# Side-chain swaps in a minibinder against a DUF5655 domain-containing protein

The target, a DUF5655 domain-containing protein from Eubacteriales (possibly one domain of it): MKYQKIYDALQTGGARIDLDQSGWRVKSSGHWIAGQRPLWLVAEVPRLHLRMWVTHEFGTLSVTTANSALPIDSRAYHESHTRRTFQNQREMAEYLEDLLSRKEAAV

The starting design, a 79-residue minibinder: SELGEKLLSLIIALLREAKVVPPDDESAQNFKAAYEDLKAMVRREAKSEEEMEELLSQAPVAFMDIMLVLKRRREALAQ

Co-folded model of the target and the binder:
């Protein structure tokens, strides 16, 4: 499966995938571009107050996180955004695994 | 920046609207059009390529937030 390590990291971390629009065409500059968004999803981990955009779009692997305990229509929510990019799927999956396990390690 | 503040204010207004409009296909299409308008505004008004790229990276996240609000409202109505 494409992106198996990414989906495994999300599942193992207890993330709920709220929206997945991976693998379809993106219209850009007035024409359709196939295959430029092979990974594009939103996931949440309520116990961590965490919402994530997990993407591979136009060749860039990235995770953007936000504090989901803040109102989605507030300035504070938007100011909580943090974006990371990765060179490869393994590094992205390792980041997700570390991020999603933090509270468990504090026991 | 002045443009960044304008963009953020518009994103927040769209999210507040997404909480109250009918969560149907017409509303989703209107938000898609608004999302495209925000990107056009950033391309037109950015003072540098760096500012343009920074602000354009925020637009997909905002659009995904809007779509998530609509999706959850549709799910709530189906119960």
């Amino acid at each position: 499966m494409k992106y198996q390590k990414i989906y495994d990291a999300l599942q193992t971390g207890g993330a709920r995938i709220d929206l997945d629009q991976s693998g379809w065409r993106v219209k850009s500059s007035g024409h359709w571009i196939a295959g430029q968004r092979p990974l594009w999803l939103v996931a949440e981990v309520p116990r961590l107050h965490l919402r994530m955009w997990v993407t591979h779009e136009f060749g860039t692997l990235s995770v953007t996180t936000a504090n989901s305990a803040l109102p989605i229509d507030s300035r504070a929510y938007h100011e909580s955004h943090t974006r990371r990019t990765f060179q490869n799927q393994r590094e992205m999956a390792e980041y997700l695994e570390d991020l999603l396990s933090r509270k468990e390690a504090a026991v | 920046s002045e443009l960044g503040e304008k963009l953020l204010s518009l994103i927040i207004a769209l999210l507040r609207e997404a909480k109250v409009v009918p969560p149907d296909d017409e509303s989703a299409q209107n938000f898609k059009a608004a999302y495209e308008d925000l990107k056009a505004m950033v391309r037109r008004e950015a003072k540098s390529e760096e500012e343009m790229e920074e602000l354009l990276s925020q637009a997909p996240v905002a659009f995904m937030d809007i779509m998530l609000v609509l999706k959850r409202r549709r799910e709530a109505l189906a119960q």

The binder met the site with two helices. Helix 1 lay against a target loop carrying Ile72 and Asp73 and a target helix carrying Arg75, Tyr77 and His78. Helix 3 crossed the target's strands, where hydrophobic Trp40, Val42 and Trp53 lay near charged Glu44 and Arg51.

Every structure and binding outcome here was computed rather than measured. Each candidate was made by swapping binder residues in the best design so far, called the parent.

## Candidate 1

Glu5→Asp and Asp65→Gly were checked in silico and looked like a large downgrade. In the parent, binder Glu5 on helix 1 formed a salt bridge with target Arg75, while binder Asp65 on helix 3 rested against target Ile72 and hydrogen-bonded to Tyr77. The candidate could not be placed reliably. Glycine offers no side chain and tends to destabilize helices, though the shorter acid at position 5 may also have contributed.

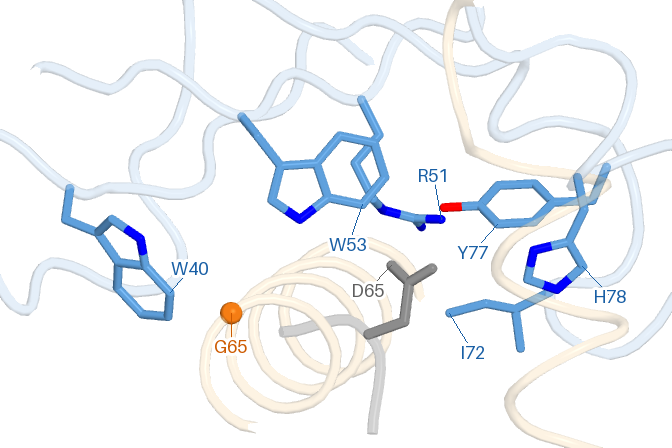
Asp65→Gly laid onto the parent's pose, with the old side chain gray, the new residue orange, and target residues including Ile72 and Tyr77 blue. Dashes in these pictures mark polar contacts in a single prediction; the text goes by what most predictions agree on, which may be fewer bonds.

## Candidate 2

Arg16→Lys, Val61→Ile and Met64→Ile weakened predicted affinity. On helix 1, lysine kept the salt bridge to target Asp73 but lost arginine's hydrogen bond to its backbone. On helix 3, Ile61 added contact with target His81, while Ile64 lost methionine's contacts with target Leu41 and Trp53. The losses apparently outweighed the gains, which included a salt bridge from binder Asp65 to target Arg51.

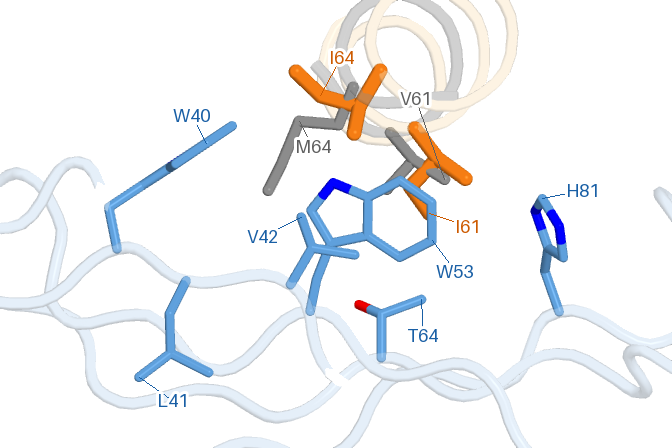
Met64→Ile and Val61→Ile near target Trp40, Val42, Trp53 and His81.

## Candidate 3

Glu5→Trp with Leu68→Asp was a large predicted impairment. No dependable binding arrangement emerged. Tryptophan could not replace the salt bridge to target Arg75. Binder Leu68 on helix 3 had lain against target Asp18 and Arg51, so an acid there may have been repelled by Asp18.

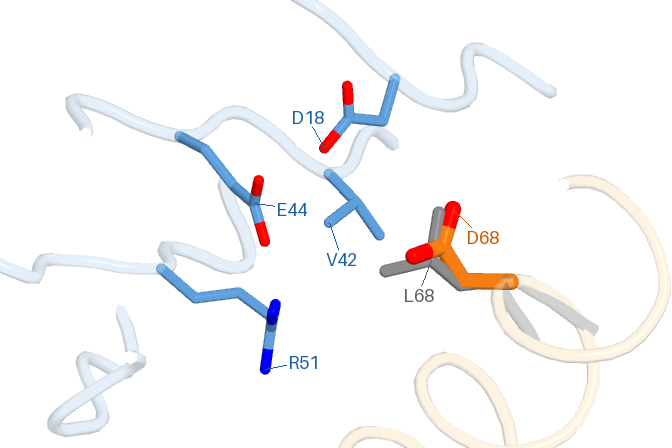
Leu68→Asp laid onto the parent's pose near target Asp18, Glu44 and Arg51.

## Candidate 4

Glu5→Asp with Arg72→His was computed to be strongly affinity-reducing. The binder's placement became uncertain. Its Arg72 on helix 3 had formed salt bridges with target Asp18 and Glu44, despite the target's nearby Arg16 and Arg51. Shorter, mostly neutral histidine probably suited those acids less well, although shortening Glu5 could also have mattered.

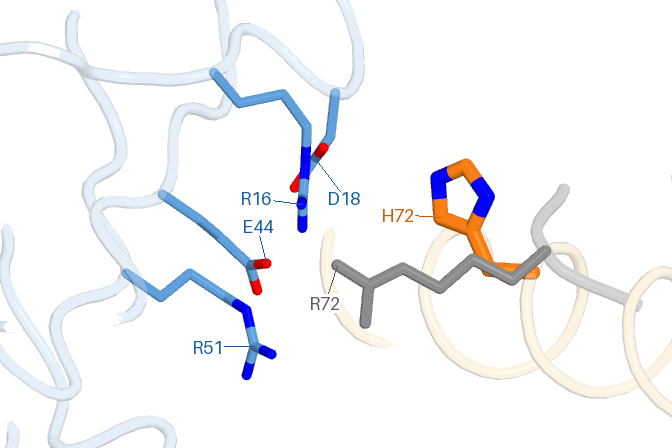
Arg72→His laid onto the parent's pose among target Arg16, Asp18, Glu44 and Arg51.

## Candidate 5

With Arg16→Leu and Arg72→Val, the binder was predicted to bind more weakly than the parent. Leucine still touched target Asp73, but without the salt bridge or backbone hydrogen bond, and valine made no lasting contact. Removing two positive charges that faced target acids plausibly explained the decline.

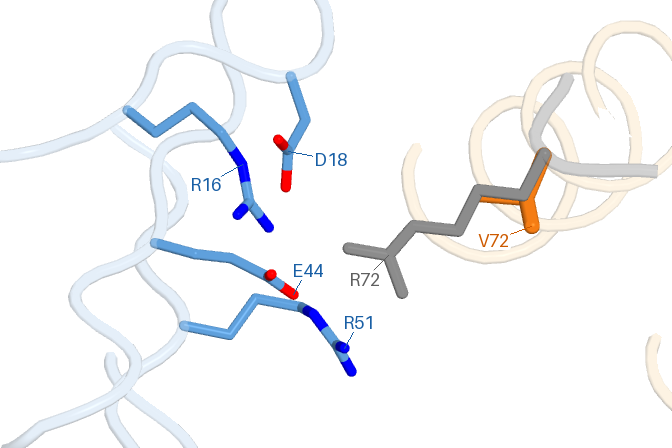
Arg72→Val with target Arg16, Asp18, Glu44 and Arg51.

## Candidate 6

Leu15→Val, Leu68→Tyr and Arg72→Val looked like a major downgrade in silico. The model found no convincing pose. Binder Leu15 on helix 1 had covered target Ile72 and Asp73, which valine might reach less well, and valine at 72 could form no salt bridges. The tyrosine's effect could not be separated from these.

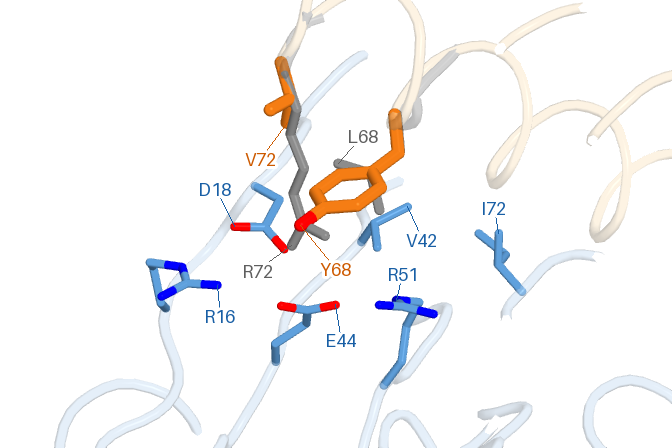
Leu68→Tyr and Arg72→Val laid onto the parent's pose near target Asp18, Glu44 and Arg51.

## Candidate 7

Leu8→Asp, Arg16→Asn and Asp65→Tyr sharply weakened modelled affinity. With no trustworthy pose, the old contacts were the only guide. Aspartate replaced a helix 1 leucine that had nestled against target Arg75 and His78, asparagine removed a charge facing target Asp73, and tyrosine may have crowded target Ile72 and Tyr77.

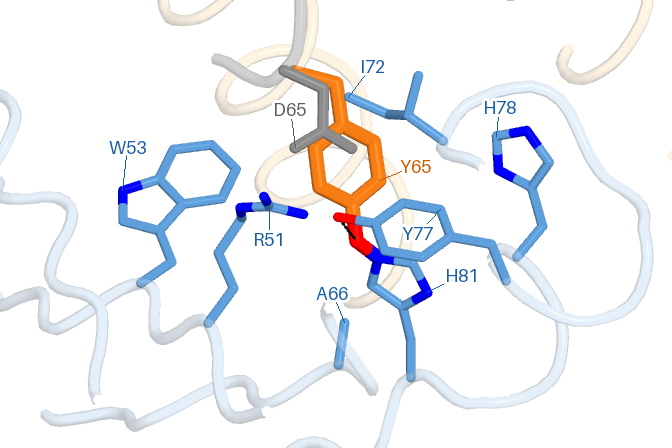
Asp65→Tyr near target Trp53, Ile72 and Tyr77.

## Candidate 8

Arg44→Lys with Glu49→Lys was predicted to be a wash. Neither position, on helices 2 and 3 respectively, held a consistent target contact before or after, which probably explained why even a charge reversal mattered little. The starting design remained the parent.

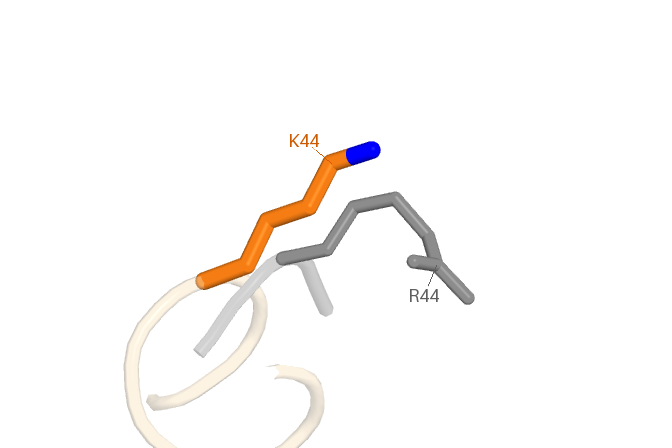
Arg44→Lys, with no target residue close enough to draw.

## Candidate 9

Arg16→Lys with Arg72→His was modelled as strongly affinity-reducing. The complex was too uncertain to read contacts from. Lysine may again have missed the backbone of target Asp73, while histidine probably weakened the pairing with target Asp18 and Glu44.

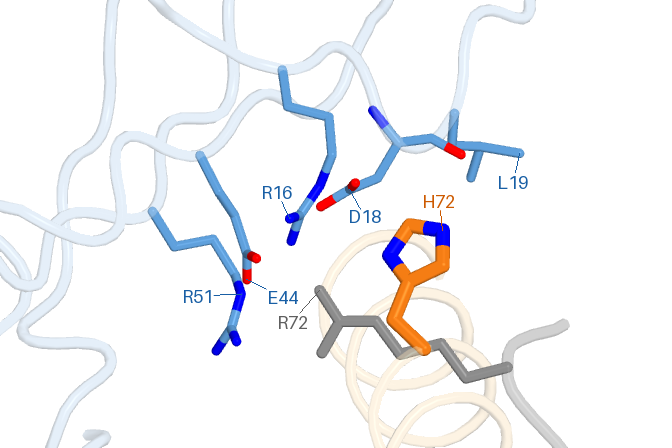
Arg72→His laid onto the parent's pose near target Asp18, Leu19 and Glu44.

## Candidate 10

With Val61→Tyr and Arg72→Tyr, the binder was expected to bind more weakly than the parent. Its Tyr61 kept valine's contacts with target Trp53 and Thr64 and added His81. Its Tyr72 hydrogen-bonded to target Asp18 and Glu44 in place of the salt bridges. Neutral hydrogen bonds may have been a poor substitute, or the ring at 61 may have been too bulky.

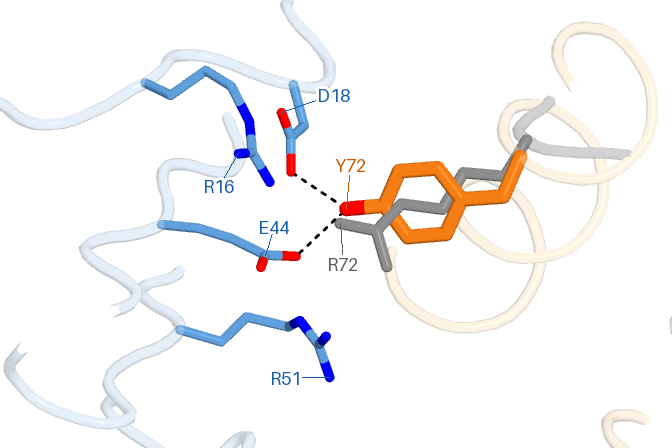
Arg72→Tyr among target Arg16, Asp18, Glu44 and Arg51.

## Candidate 11

Checked computationally, Arg16→Lys with Val20→Ile looked like a large downgrade. The binder found no reliable position. Its Val20 on helix 1 had made no persistent target contact, and lysine had been compatible with a pose in candidate 2, so the contacts did not explain the size of this drop.

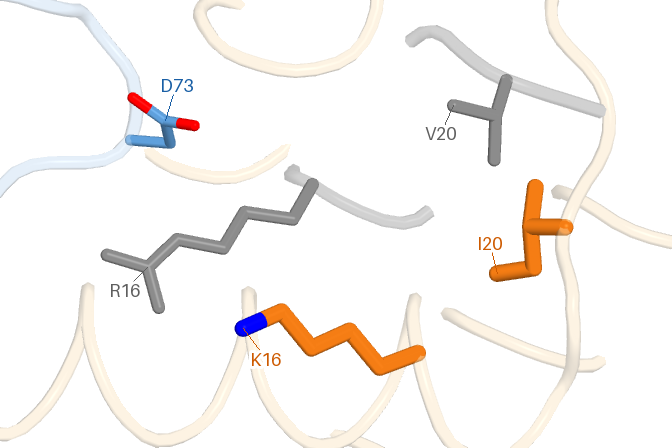
Arg16→Lys and Val20→Ile laid onto the parent's pose near target Asp73.

## Candidate 12

Ile11→His and Lys19→Tyr greatly weakened predicted affinity. No clear pose survived these helix 1 swaps. Binder Ile11 had only grazed target His78, whereas binder Lys19 had formed a salt bridge with target Asp73. Losing that charge was a plausible cause, though histidine could also have disturbed the binder's own packing.

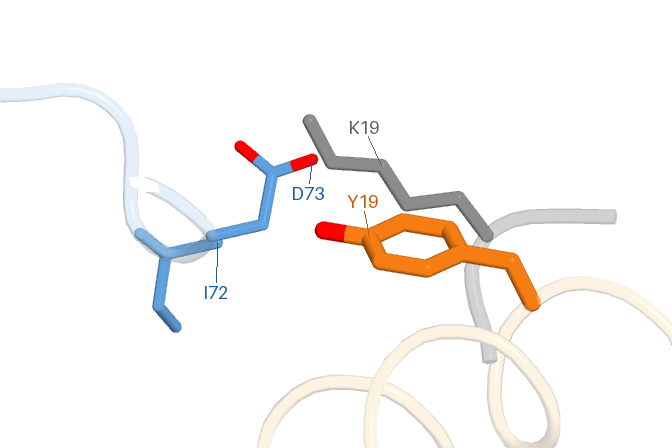
Lys19→Tyr beside target Ile72 and Asp73.

## Candidate 13

Leu15→Ile with Ser57→His was a predicted improvement. Isoleucine preserved leucine's contacts with target Ile72 and Asp73. On helix 3, where serine had lacked a steady partner, the longer histidine lay against target Arg83 and hydrogen-bonded to it. That added contact offered an explanation, although neither swap was tested alone. Both were carried forward.

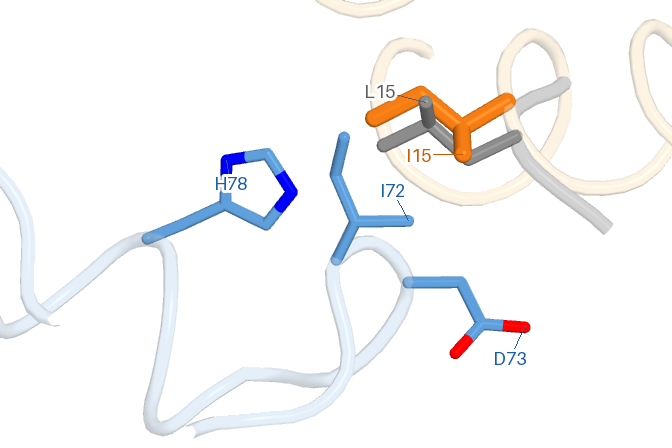
Leu15→Ile near target Ile72, Asp73 and His78.

## Candidate 14

Pro60→Asn with Val61→Ile was computed to be affinity-enhancing. Asparagine traded proline's contact with target Trp40 for a hydrogen bond to target Glu57, and removing proline may have eased helix 3. Isoleucine kept the packing and backbone hydrogen bond with target Trp53, and touched target His81 instead of Thr64.

Elsewhere, binder His57 gained a hydrogen bond to target Thr64, and target Arg51 gained a salt bridge with binder Asp65 while losing contact with binder Leu68. The richer polar network may have helped. This candidate became the parent.

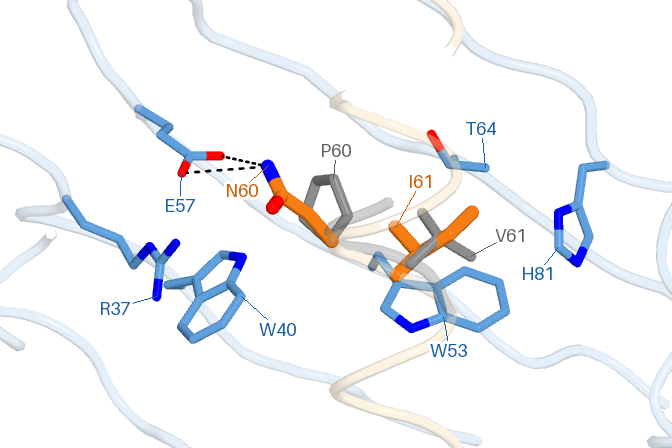
Val61→Ile and Pro60→Asn near target Trp40, Trp53, Glu57 and His81.

## Candidate 15

With Arg43→Glu and Leu68→His, the binder was predicted to bind far more weakly than the parent. The glutamate on helix 2 merely brushed target Trp32, and histidine touched target Asp18 as leucine had. Among other shifts, binder Ile61 lost its backbone hydrogen bond with target Trp53 and its contact with His81. New contacts also formed, so the large decline had no clear explanation.

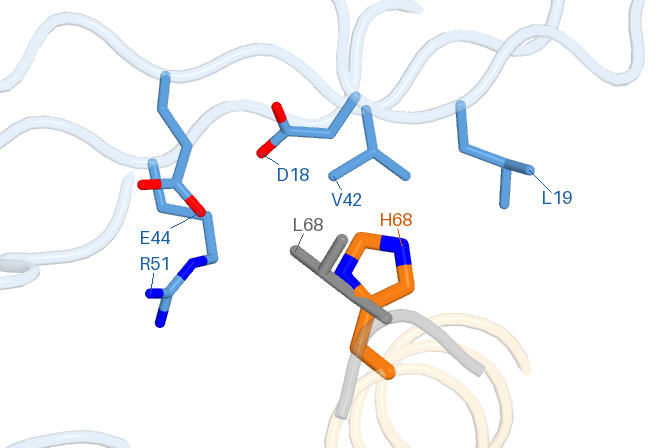
Leu68→His near target Asp18, Val42, Glu44 and Arg51.

## Candidate 16

Glu53→Trp, Met64→Thr and Leu68→Tyr looked like an upgrade in silico. All lay on helix 3. Where glutamate had only skimmed target Arg83, the new tryptophan settled against target Phe58. Threonine kept methionine's contacts with target Trp40 and Val42, lost Leu41, and hydrogen-bonded to the target's Trp53. Tyrosine gave up target Asp18 and scarcely reached Glu44.

Aromatic packing and a well-placed hydroxyl may have outweighed the backbone hydrogen bonds lost at binder Ile61 and Lys71. All three swaps entered the new parent.

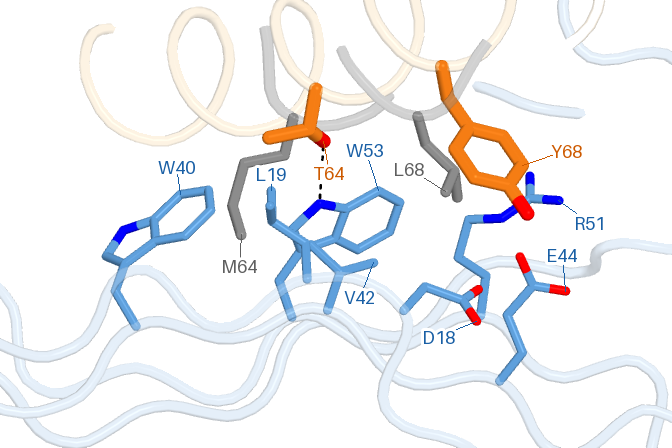
Met64→Thr and Leu68→Tyr near target Trp40, Val42, Glu44 and Trp53.

## Candidate 17

Ile12→Leu and Lys19→Glu weakened computed affinity. On helix 1, leucine retained the contacts with target Arg75 and His78 and added Ser74. Glutamate, however, replaced the salt bridge to target Asp73 with two neighboring negative charges, making repulsion the likelier cause.

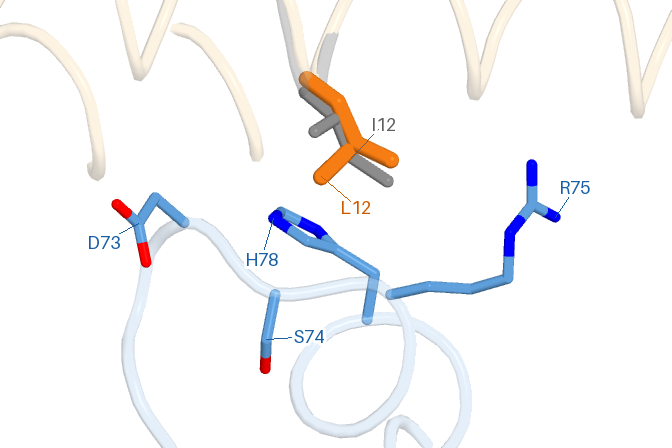
Ile12→Leu beside target Asp73, Ser74, Arg75 and His78.

## Candidate 18

Leu8→Tyr, Lys19→Ser and Asp65→Val amounted to a severe predicted impairment. The binding geometry was unresolved. Serine could not keep the salt bridge to target Asp73, nor valine the hydrogen bond to target Tyr77, and tyrosine may have fitted poorly against target Arg75 and His78.

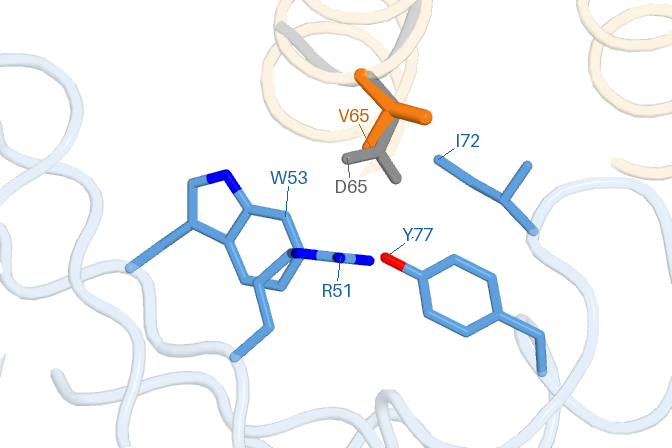
Asp65→Val laid onto the parent's pose near target Arg51, Trp53, Ile72 and Tyr77.

## Candidate 19

With Ile11→Leu, Trp53→Leu and Glu54→Asp, the binder was predicted to bind about as strongly as the parent. Position 11 lost only a glancing contact with target His78, and leucine at 53 still met target Phe58, suggesting that an aromatic ring was not essential. The shorter acid at 54 lost the salt bridge to target Arg83, with no evident net cost. The parent was kept.

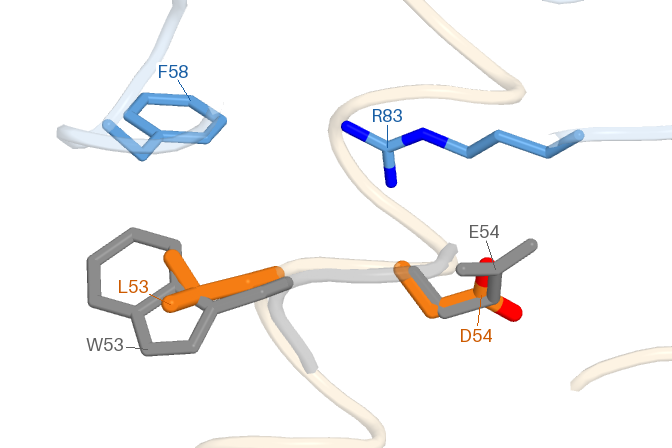
Trp53→Leu and Glu54→Asp beside target Phe58 and Arg83.

## What this target wants from a binder

The best design overall was candidate 16: SELGEKLLSLIIALIREAKVVPPDDESAQNFKAAYEDLKAMVRREAKSEEEMWELLHQANIAFTDIMYVLKRRREALAQ

It carried Leu15→Ile, Glu53→Trp, Ser57→His, Pro60→Asn, Val61→Ile, Met64→Thr and Leu68→Tyr, and was predicted to bind far better than the starting design.

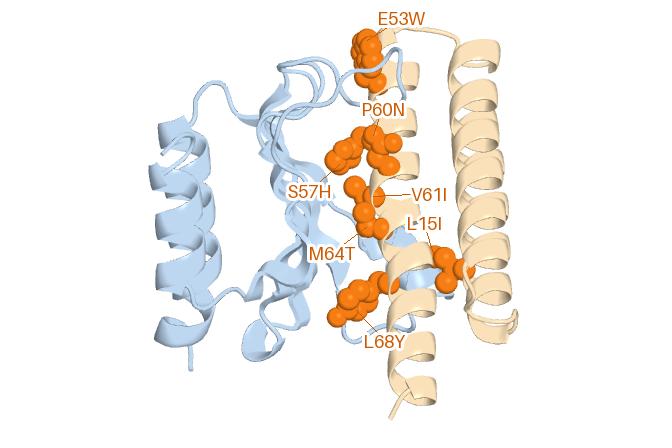
The final complex, with the target pale blue, the binder pale orange, and side chains that differ from the start as orange spheres.

Because swaps always came in groups, preferences at single positions remained inferences. On binder helix 1, the predictions favored aliphatic side chains at 8, 12 and 15 against the target's loop and helix, Glu5 opposite target Arg75, and Arg16 and Lys19 facing target Asp73.

On binder helix 3, they favored a hydrophobic residue at 53 against target Phe58, hydrogen-bonding residues at 57 and 60 near target Glu57, and isoleucine at 61 and threonine at 64 over target Trp40 and Trp53. They also favored keeping binder Asp65 bonded to target Tyr77. Binder Val69, never varied, covered target Ile72.

The predictions disfavored replacing binder Glu5, Leu8, Arg16, Lys19 or Asp65, putting an acid beside target Asp73, and placing aspartate or histidine at binder position 68. Every candidate that replaced binder Arg72 also fared worse, although that residue was not among the final design's steady contacts. Overall, the predictions favored preserving the charged contacts of helix 1 while adding packing and hydrogen bonds along helix 3.